Reading a minibinder interface on a DUF1795 protein

The surface our binder covers is the face of a beta sheet, bordered by helices and loops, on a DUF1795 domain-containing protein from Acetobacteraceae. Small side chains occupy the middle of this face. Arginines stand along one edge, while a tryptophan, a methionine and a loop bearing glutamate lie along another. All structures and outcomes discussed here come from computation, and none from measurement.

The target sequence is: MTSVANDDSSSTFLFNEGSLPADVPGTWEDQTLNVLRIRGDEEKAASLVISRDILPVGVSIPDYLESELTRLKDNLPDFELKARLPVDWADGSGEALLTRWTSEEGSMDQITTCRSAGDRRILIFTATHATPMPSGTYRTLMSIISGFRPRSPARTTN

The starting minibinder, 63 residues long, is: MRRYDLLNVTFIFRSDDGRTRVDVYRREKDEEELVYVLDIIGDASEDEMLILAYSLAPVVLRR

This is the structural model for those sequences.
């Protein structure tokens, strides 16, 4: 007799390295961040942070990105939008914001973009480099971000 | 130990034995809330610490 209670899709948190059971009572929020350090041999470092969010019902990804731009403009010191640039994903298109902001600690250039991760989930990419971001660094970061590929739902390997 | 205050977000970096811990606090009114603790395996230079703080500030502000 096969148990119906063994559908693990709602009872398991999945990570790249494995899974955790989630069948304990309570509310759990997955607050995963991916933080990648990008070190050049003789260049200043860059970072790429991937964060996650849920789109409110009726909010498009362009609406979300515009709201994010407003939040950044209202909160970050000496904030400047430098450019809006296209992002060509393998399965669609989007927009990236090239921004700059300055605090007492210095000035940083950032690339911000987001894309769907299925349903109303989104991934938010934030790349950061000391001002000024060299054009080669910019192209490399944009290439990495636009190279994102959704994971295949089923794979048979042998 | 390095501390960076970016708006209402405080980042406290502690390095020990080739590891770096980052405590991230969000301040509102008279309260400080610890919102992230990150363990970074390996060293982190001052440039890398600051770049990470700038990368995380928008994430914290979104919360």
């Amino acid at each position: 007799m096969t148990s119906v209670a063994n559908d693990d899709s709602s009872s398991t948190f999945l990570f790249n390295e494995g899974s955790l059971p989630a069948d304990v009572p309570g509310t759990w929020e997955d607050q995963t961040l991916n933080v990648l350090r990008i070190r050049g041999d003789e260049e200043k470092a860059a970072s790429l942070v991937i964060s996650r969010d849920i789109l409110p019902v009726g909010v498009s990804i362009p609406d979300y990105l515009e709201s994010e731009l407003t939040r950044l403009k209202d909160n970050l010191p000496d904030f400047e939008l430098k450019a809006r640039l296209p992002v060509d994903w393998a399965d669609g298109s989007g927009e990236a914001l090239l921004t700059r902001w300055t605090s007492e600690e210095g000035s940083m250039d950032q690339i911000t973009t987001c894309r769907s991760a299925g349903d109303r989930r989104i991934l938010i990419f934030t790349a950061t480099h000391a001002t000024p971001m060299p054009s080669g660094t910019y192209r490399t970061l944009m290439s990495i971000i636009s190279g994102f590929r959704p994971r295949s739902p089923a794979r048979t390997t042998n | 130990m390095r501390r960076y205050d970016l708006l209402n977000v405080t980042f406290i970096f502690r390095s020990d034995d080739g590891r770096t811990r980052v405590d991230v606090y969000r301040r509102e009114k008279d309260e400080e809330e610890l919102v992230y603790v990150l363990d970074i395996i390996g060293d982190a230079s001052e440039d890398e610490m600051l770049i990470l703080a700038y990368s995380l500030a928008p994430v914290v502000l979104r919360r």

At the start, the binder lays its helix across the sheet. From that helix, E48 faces the target's R37 and R39, I51 rests over the target's A45 and S47, and Y54 lies beside the target's W101. The binder's first strand reaches toward the target's E105.

Each variant carries a replacement in the binder and is compared with the parent sequence, meaning the best design up to that point. A replacement is carried forward only if it improves on that parent.

Is the Y4I variant predicted to strengthen or weaken binding to the target?

Result: Predicted to strengthen it, so Y4I enters the parent sequence. In the binder's first strand, tyrosine leans against the target's E105, whereas isoleucine only grazes it. The binder's R2 now forms a salt bridge with E105, although its E46 also comes near that acid and its L50 loses touch with the target's M108. Removing the ring may give the arginine room to pair up.

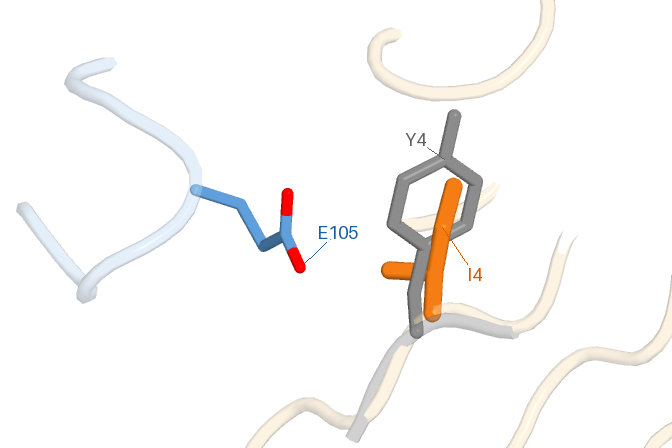
Y4I beside the target's E105, with the old side chain in gray, the new one in orange and target residues in blue. Each close-up shows one of several predicted models, with close polar atoms joined by dashes; some don't hold up in repeat predictions, and the text doesn't count them.

What do we expect from D5E: gain, loss, or wash?

Result: A predicted wash. Neither acid makes lasting contact with the target from this spot in the first strand. The charge is conserved, and the extra methylene seems to find nothing to do.

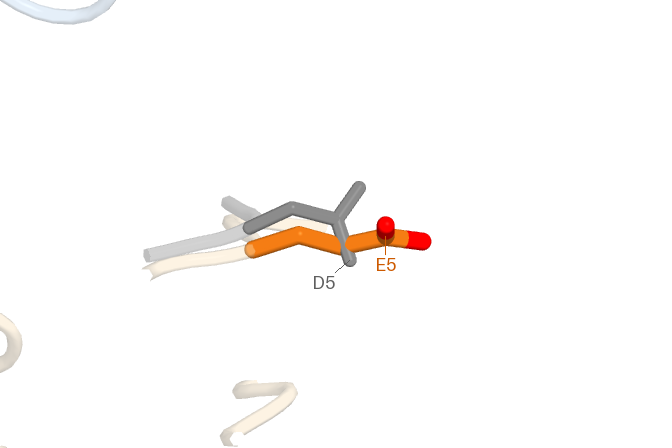
D5E, with no target residue near enough to draw.

Would the I51V variant be preferred over the parent sequence for engaging the target?

Result: Yes, it is predicted to bind far better, and it becomes the parent. Isoleucine in this helix position touches the target's A45, A46, S47, M108 and T128. Valine keeps them all, adds H129, and hydrogen bonds to S47 through its backbone. Nearby, the binder's D47 gains a hydrogen bond to the backbone of the target's A45, and its L50 regains M108. A side chain shorter by one carbon plausibly lets the helix settle closer to the sheet.

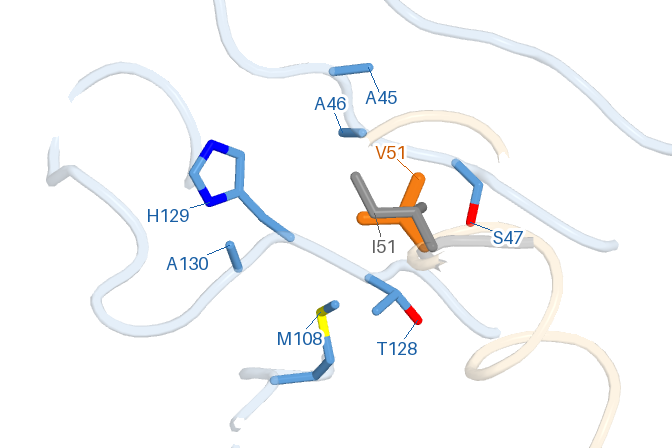
I51V among the target's A45, A46, S47, M108, T128 and H129.

Can you tell whether E48W improves or worsens predicted binding?

Result: It worsens it in the model. From the binder's helix, glutamate forms salt bridges with the target's R37 and R39. Tryptophan lies against the target's V35, R37 and A45 but offers no negative charge. The backbone hydrogen bonds from the binder's I41 to R37 and from its D43 to R39 also go. Added bulk is apparently a poor substitute for charge pairing.

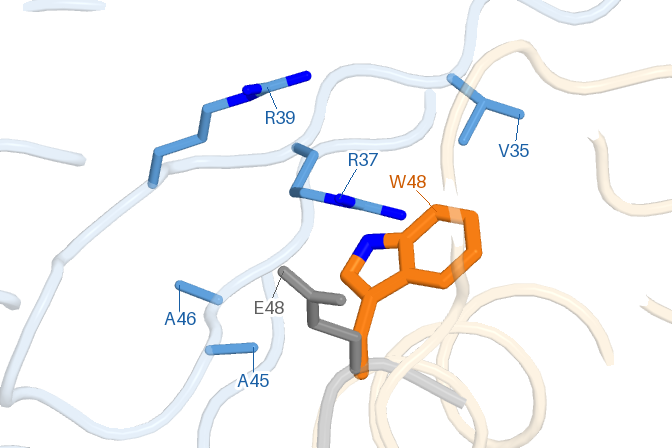
E48W near the target's V35, R37, R39 and A45.

Is L7F predicted to strengthen or weaken binding?

Result: Neither; predicted binding stays about the same. Leucine in this binder loop meets the target's N75, L76 and P77, while phenylalanine keeps only N75. The binder's L61 picks up L76, which may offset the loss. The parent keeps its leucine.

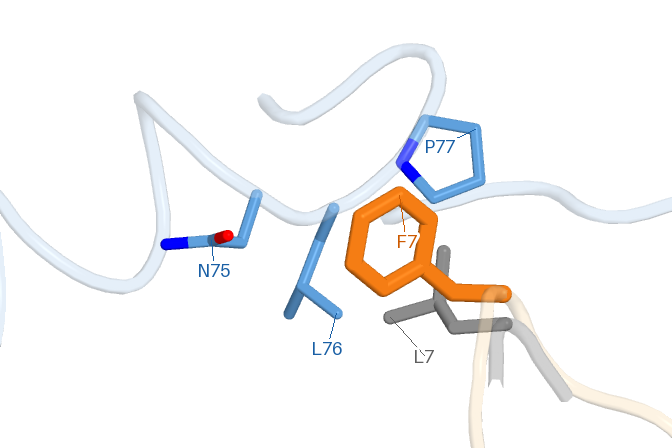
L7F beside the target's N75, L76 and P77.

And D43Y: a gain, a loss, or a wash?

Result: A wash, by the calculation. This binder loop residue hydrogen bonds to the target's R37 and R39 through its backbone, and tyrosine does likewise. Being an acid near arginines seems to count for little when the main chain makes the contacts.

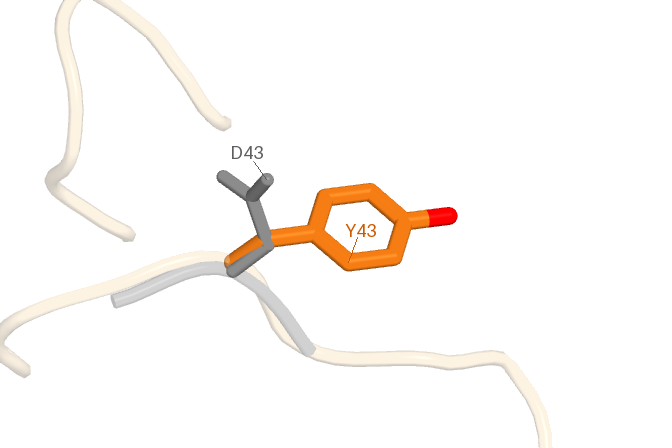
D43Y, with no target residue drawn.

Would Y54H be preferred over the parent sequence?

Result: No, the parent is predicted to bind better. Tyrosine extends from the helix to lie against the target's W101, E105 and M108, and it hydrogen bonds to S103 and the backbone of G106. Histidine retains W101, M108 and a bond from its own backbone to the target's Q110, but loses E105, S103 and G106. The binder's V51 also parts from M108. The smaller ring probably cannot reach the loop that tyrosine's hydroxyl can.

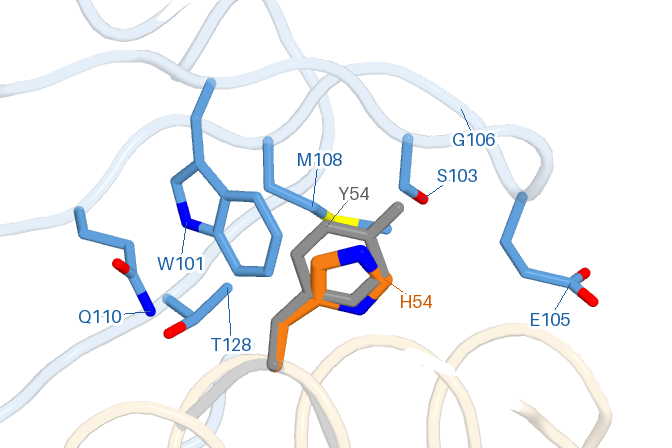
Y54H among the target's W101, S103, E105, G106, M108 and Q110.

Does A57I improve or worsen binding in the model?

Result: It improves predicted binding and is carried forward. Both side chains touch the target's W101 from the helix, but isoleucine offers the indole more nonpolar surface. Farther along, the binder's L61 gains the target's R71 and N75, its V59 trades the target's S51 for L33, and its R62 no longer has its positive charge close to that of R71. The benefit may come from local filling, from these shifts, or from both.

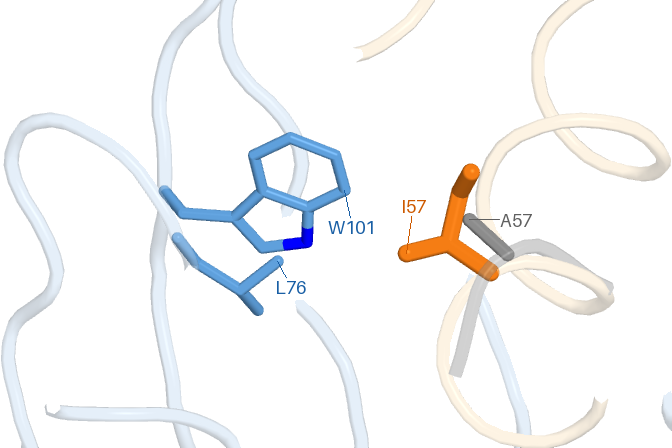
A57I beside the target's L76 and W101.

Is the L38I variant expected to strengthen or weaken binding?

Result: Neither; the prediction hardly moves. Leucine in the binder's fourth strand just brushes the target's L33, and so does its isomer. Moving a branch likely matters little at so marginal a contact.

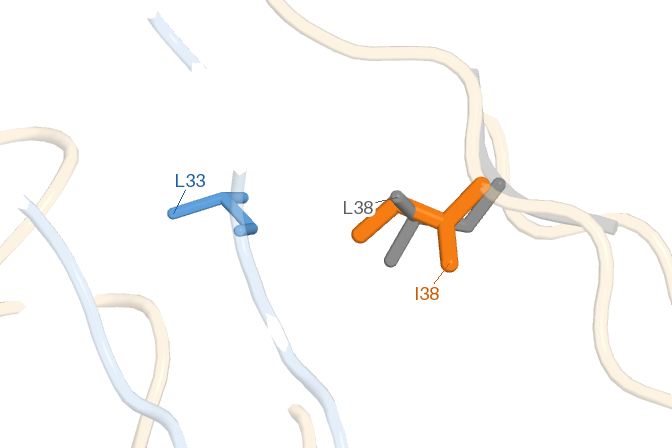
L38I near the target's L33.

What of Y54A: gain, loss, or wash?

Result: A predicted loss. Alanine keeps the target's M108 and the backbone bond to Q110, but gives up W101, E105 and the hydrogen bonds to S103 and G106. The binder's V51 again loses M108. New contacts from the binder's L6, L7 and D47, to the target's W101, N75 and K44 respectively, evidently fail to compensate. Together with histidine, this suggests that the site needs tyrosine's reach.

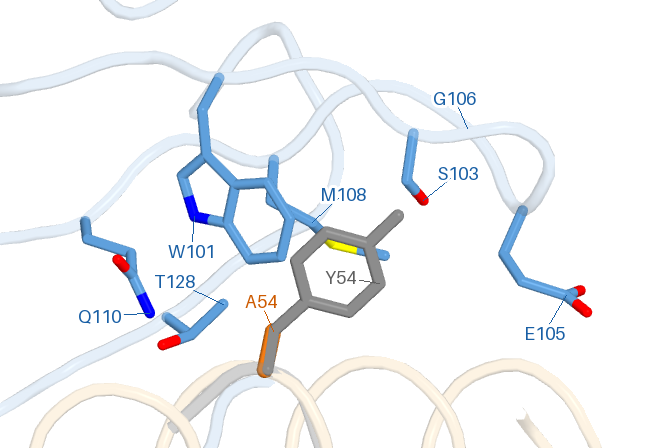
Y54A among the target's W101, S103, E105, G106, M108 and Q110.

Would I41M be favored over the parent sequence for engaging the target?

Result: No; neither is predicted to bind better. Isoleucine and methionine both hydrogen bond to the target's R37 through the backbone of the binder's fourth strand, an interaction that needs no particular side chain. The neighboring I40 loses its contact with R37 at no evident cost.

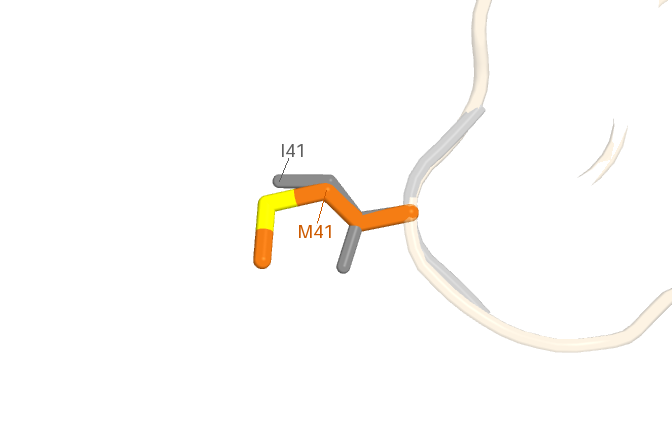
I41M, with no target residue close enough to appear.

Can you say whether L6I improves or worsens predicted binding?

Result: Neither; it looks neutral in the model. Leucine in the first strand rests against the target's E105, and isoleucine rests against W101 instead. One hydrophobic side chain seems to serve as well as the other, so leucine stays.

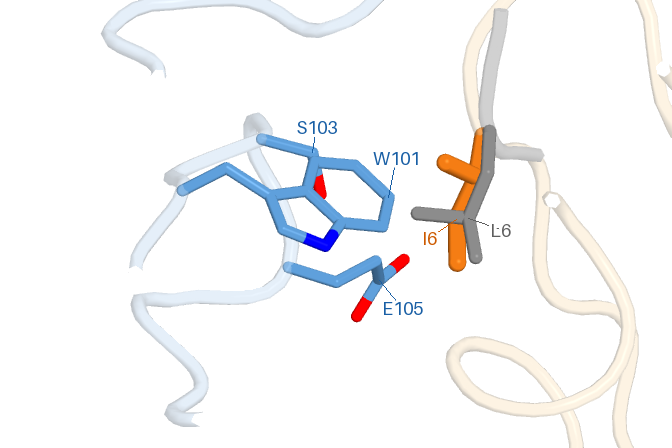
L6I near the target's W101, S103 and E105.

Is F13Y predicted to strengthen or weaken binding to the target?

Result: Predicted to weaken it. Neither ring, in the binder's second strand, holds a contact with the target, so direct contacts cannot explain this. Elsewhere, the binder's R2 loses its salt bridge to the target's E105, its D47 loses the bond to the target's A45, and its R62 nears the positive charge of the target's R71. The added hydroxyl may disturb the binder's own packing and shift how it sits.

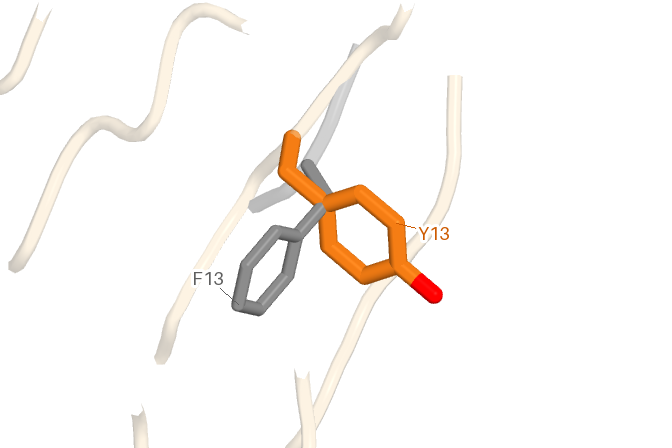
F13Y, with no target residue within drawing distance.

How about I57V: gain, loss, or wash?

Result: A computed wash. Valine, like isoleucine, sits against the target's W101. The binder's L61 loses the target's R71, while its L6 gains W101 and its V59 regains the target's S51. Either branched side chain appears adequate here, and isoleucine remains in the parent.

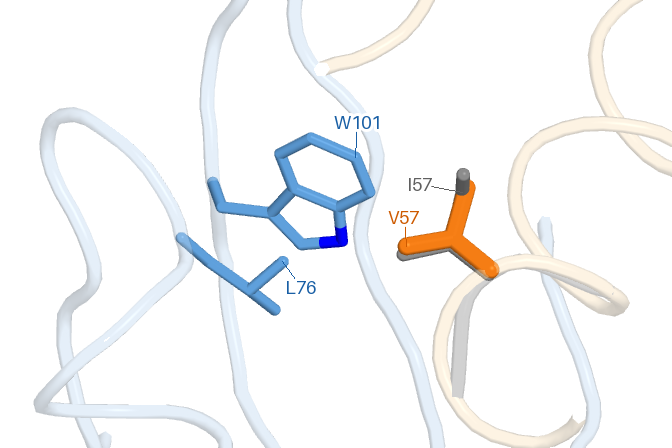
I57V beside the target's L76 and W101.

Would the E48L variant be preferred over the parent sequence?

Result: No, the prediction favors the parent. Leucine touches the target's R37 and A45 but cannot form glutamate's salt bridges to R37 and R39. The binder's I40 also loses R37, and its V51 no longer rests on the target's S47. Since leucine is close to glutamate in size, missing charge is a likelier cause than crowding.

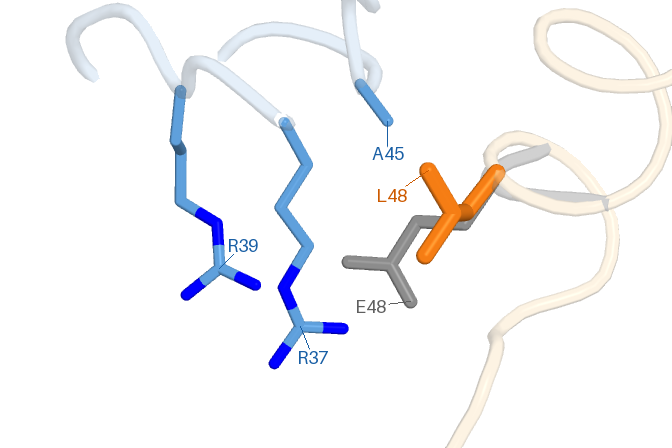
E48L near the target's R37, R39 and A45.

Does L6D improve or worsen binding as modelled?

Result: It worsens predicted binding by a large margin. Aspartate gives up leucine's contact with the target's E105 and hydrogen bonds to S103 instead. The binder's I4, I40 and V51 lose the target's E105, R37 and M108 respectively, though new contacts form elsewhere, including the binder's L7 with the target's W101. Because isoleucine is tolerated here, the likely trouble is a carboxylate replacing a nonpolar group beside an already acidic loop.

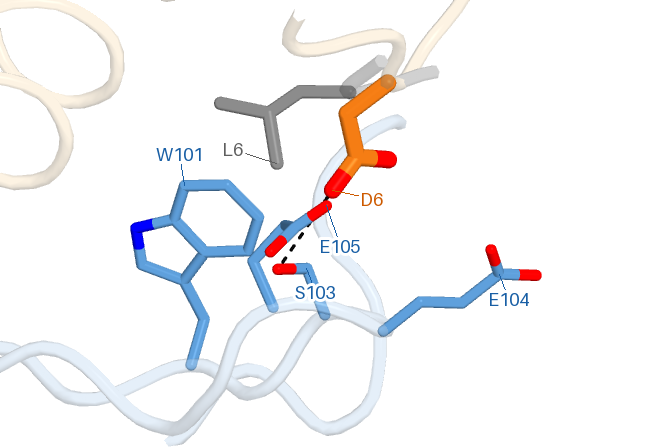
L6D near the target's W101, S103, E104 and E105.

Is the E48T variant predicted to strengthen or weaken binding?

Result: Predicted to weaken it. Threonine touches only the target's R37, so both salt bridges and the contact with A45 disappear, and the binder's V51 again stops resting on the target's S47. Aromatic, aliphatic and small polar replacements all fall short here, which points to the negative charge they each lack.

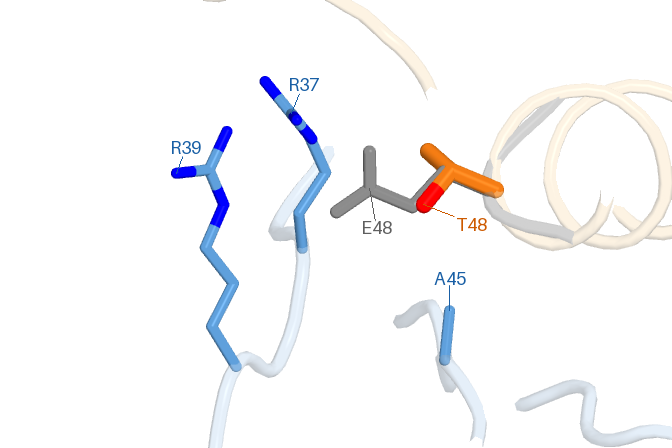
E48T near the target's R37, R39 and A45.

Should we expect a gain, a loss, or a wash from D43W?

Result: A predicted wash. In the present parent, this loop residue's backbone bonds to the target's R37, and it still does with tryptophan in place. As with tyrosine, the ring makes no contact of its own with the target.

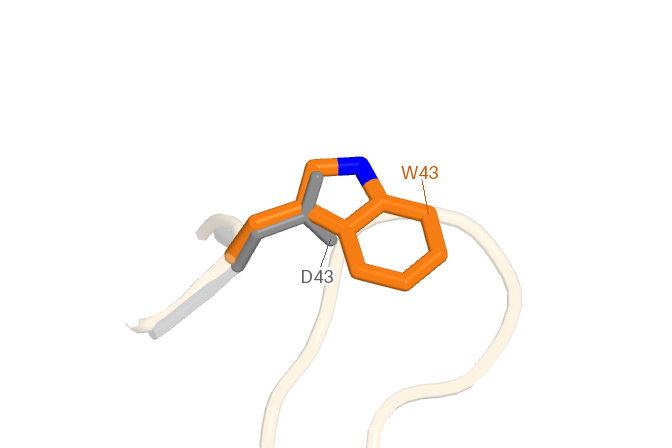
D43W, with no target residue shown.

Would L7M be preferred over the parent sequence for engaging the target?

Result: No; the two are predicted to bind about equally. Leucine in this loop now touches only the target's P77, while flexible methionine also reaches L76 and W101. Those extra contacts bring no clear benefit, perhaps because they lie at the rim of the interface.

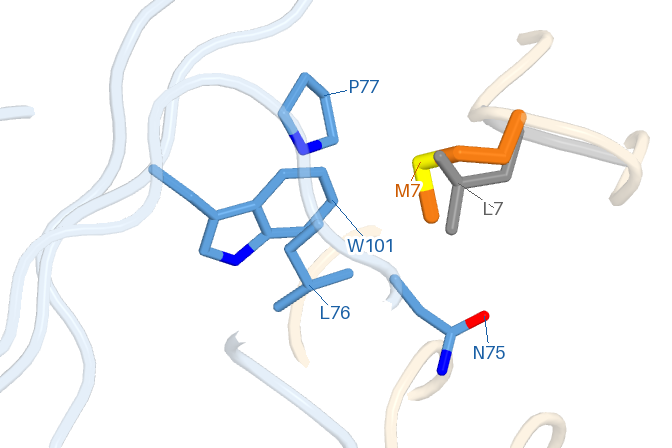
L7M near the target's N75, L76, P77 and W101.

The best design overall is Y4I/I51V/A57I. It is predicted to bind far better than the starting design, and its interface is modelled with confidence.

Its sequence is: MRRIDLLNVTFIFRSDDGRTRVDVYRREKDEEELVYVLDIIGDASEDEMLVLAYSLIPVVLRR

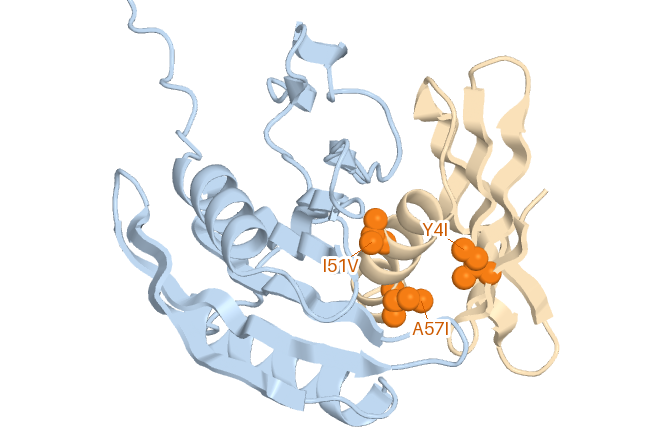
The final complex, with the target in pale blue, the binder in pale orange and the side chains changed by Y4I/I51V/A57I as orange spheres.

So what does this target want from a binder? The predictions favor a helix seated close to the sheet, with compact valine rather than isoleucine at binder position 51, over the target's A45, S47 and T128. They favor glutamate at binder position 48 to pair with the target's R37 and R39, and tyrosine at 54 to lie against the target's W101 and M108 while hydrogen bonding to S103 and G106. Binder position 57 suits a branched hydrophobic side chain against W101, with valine about as good as isoleucine.

Beside the target's E105, the predictions favor isoleucine over tyrosine at binder position 4, and leucine or isoleucine at 6. The binder's S55, bonded to the target's S47 and T128, and its R62, paired with the target's E68, also contribute contacts, though no variant tests them. Binder positions 5, 7, 38, 41 and 43 accept the replacements tried without clear gain.

What the predictions disfavor is removing the charge at binder position 48, shrinking the tyrosine at 54, adding a hydroxyl to the phenylalanine at 13 and, most strongly, placing aspartate at 6 next to the target's acidic loop.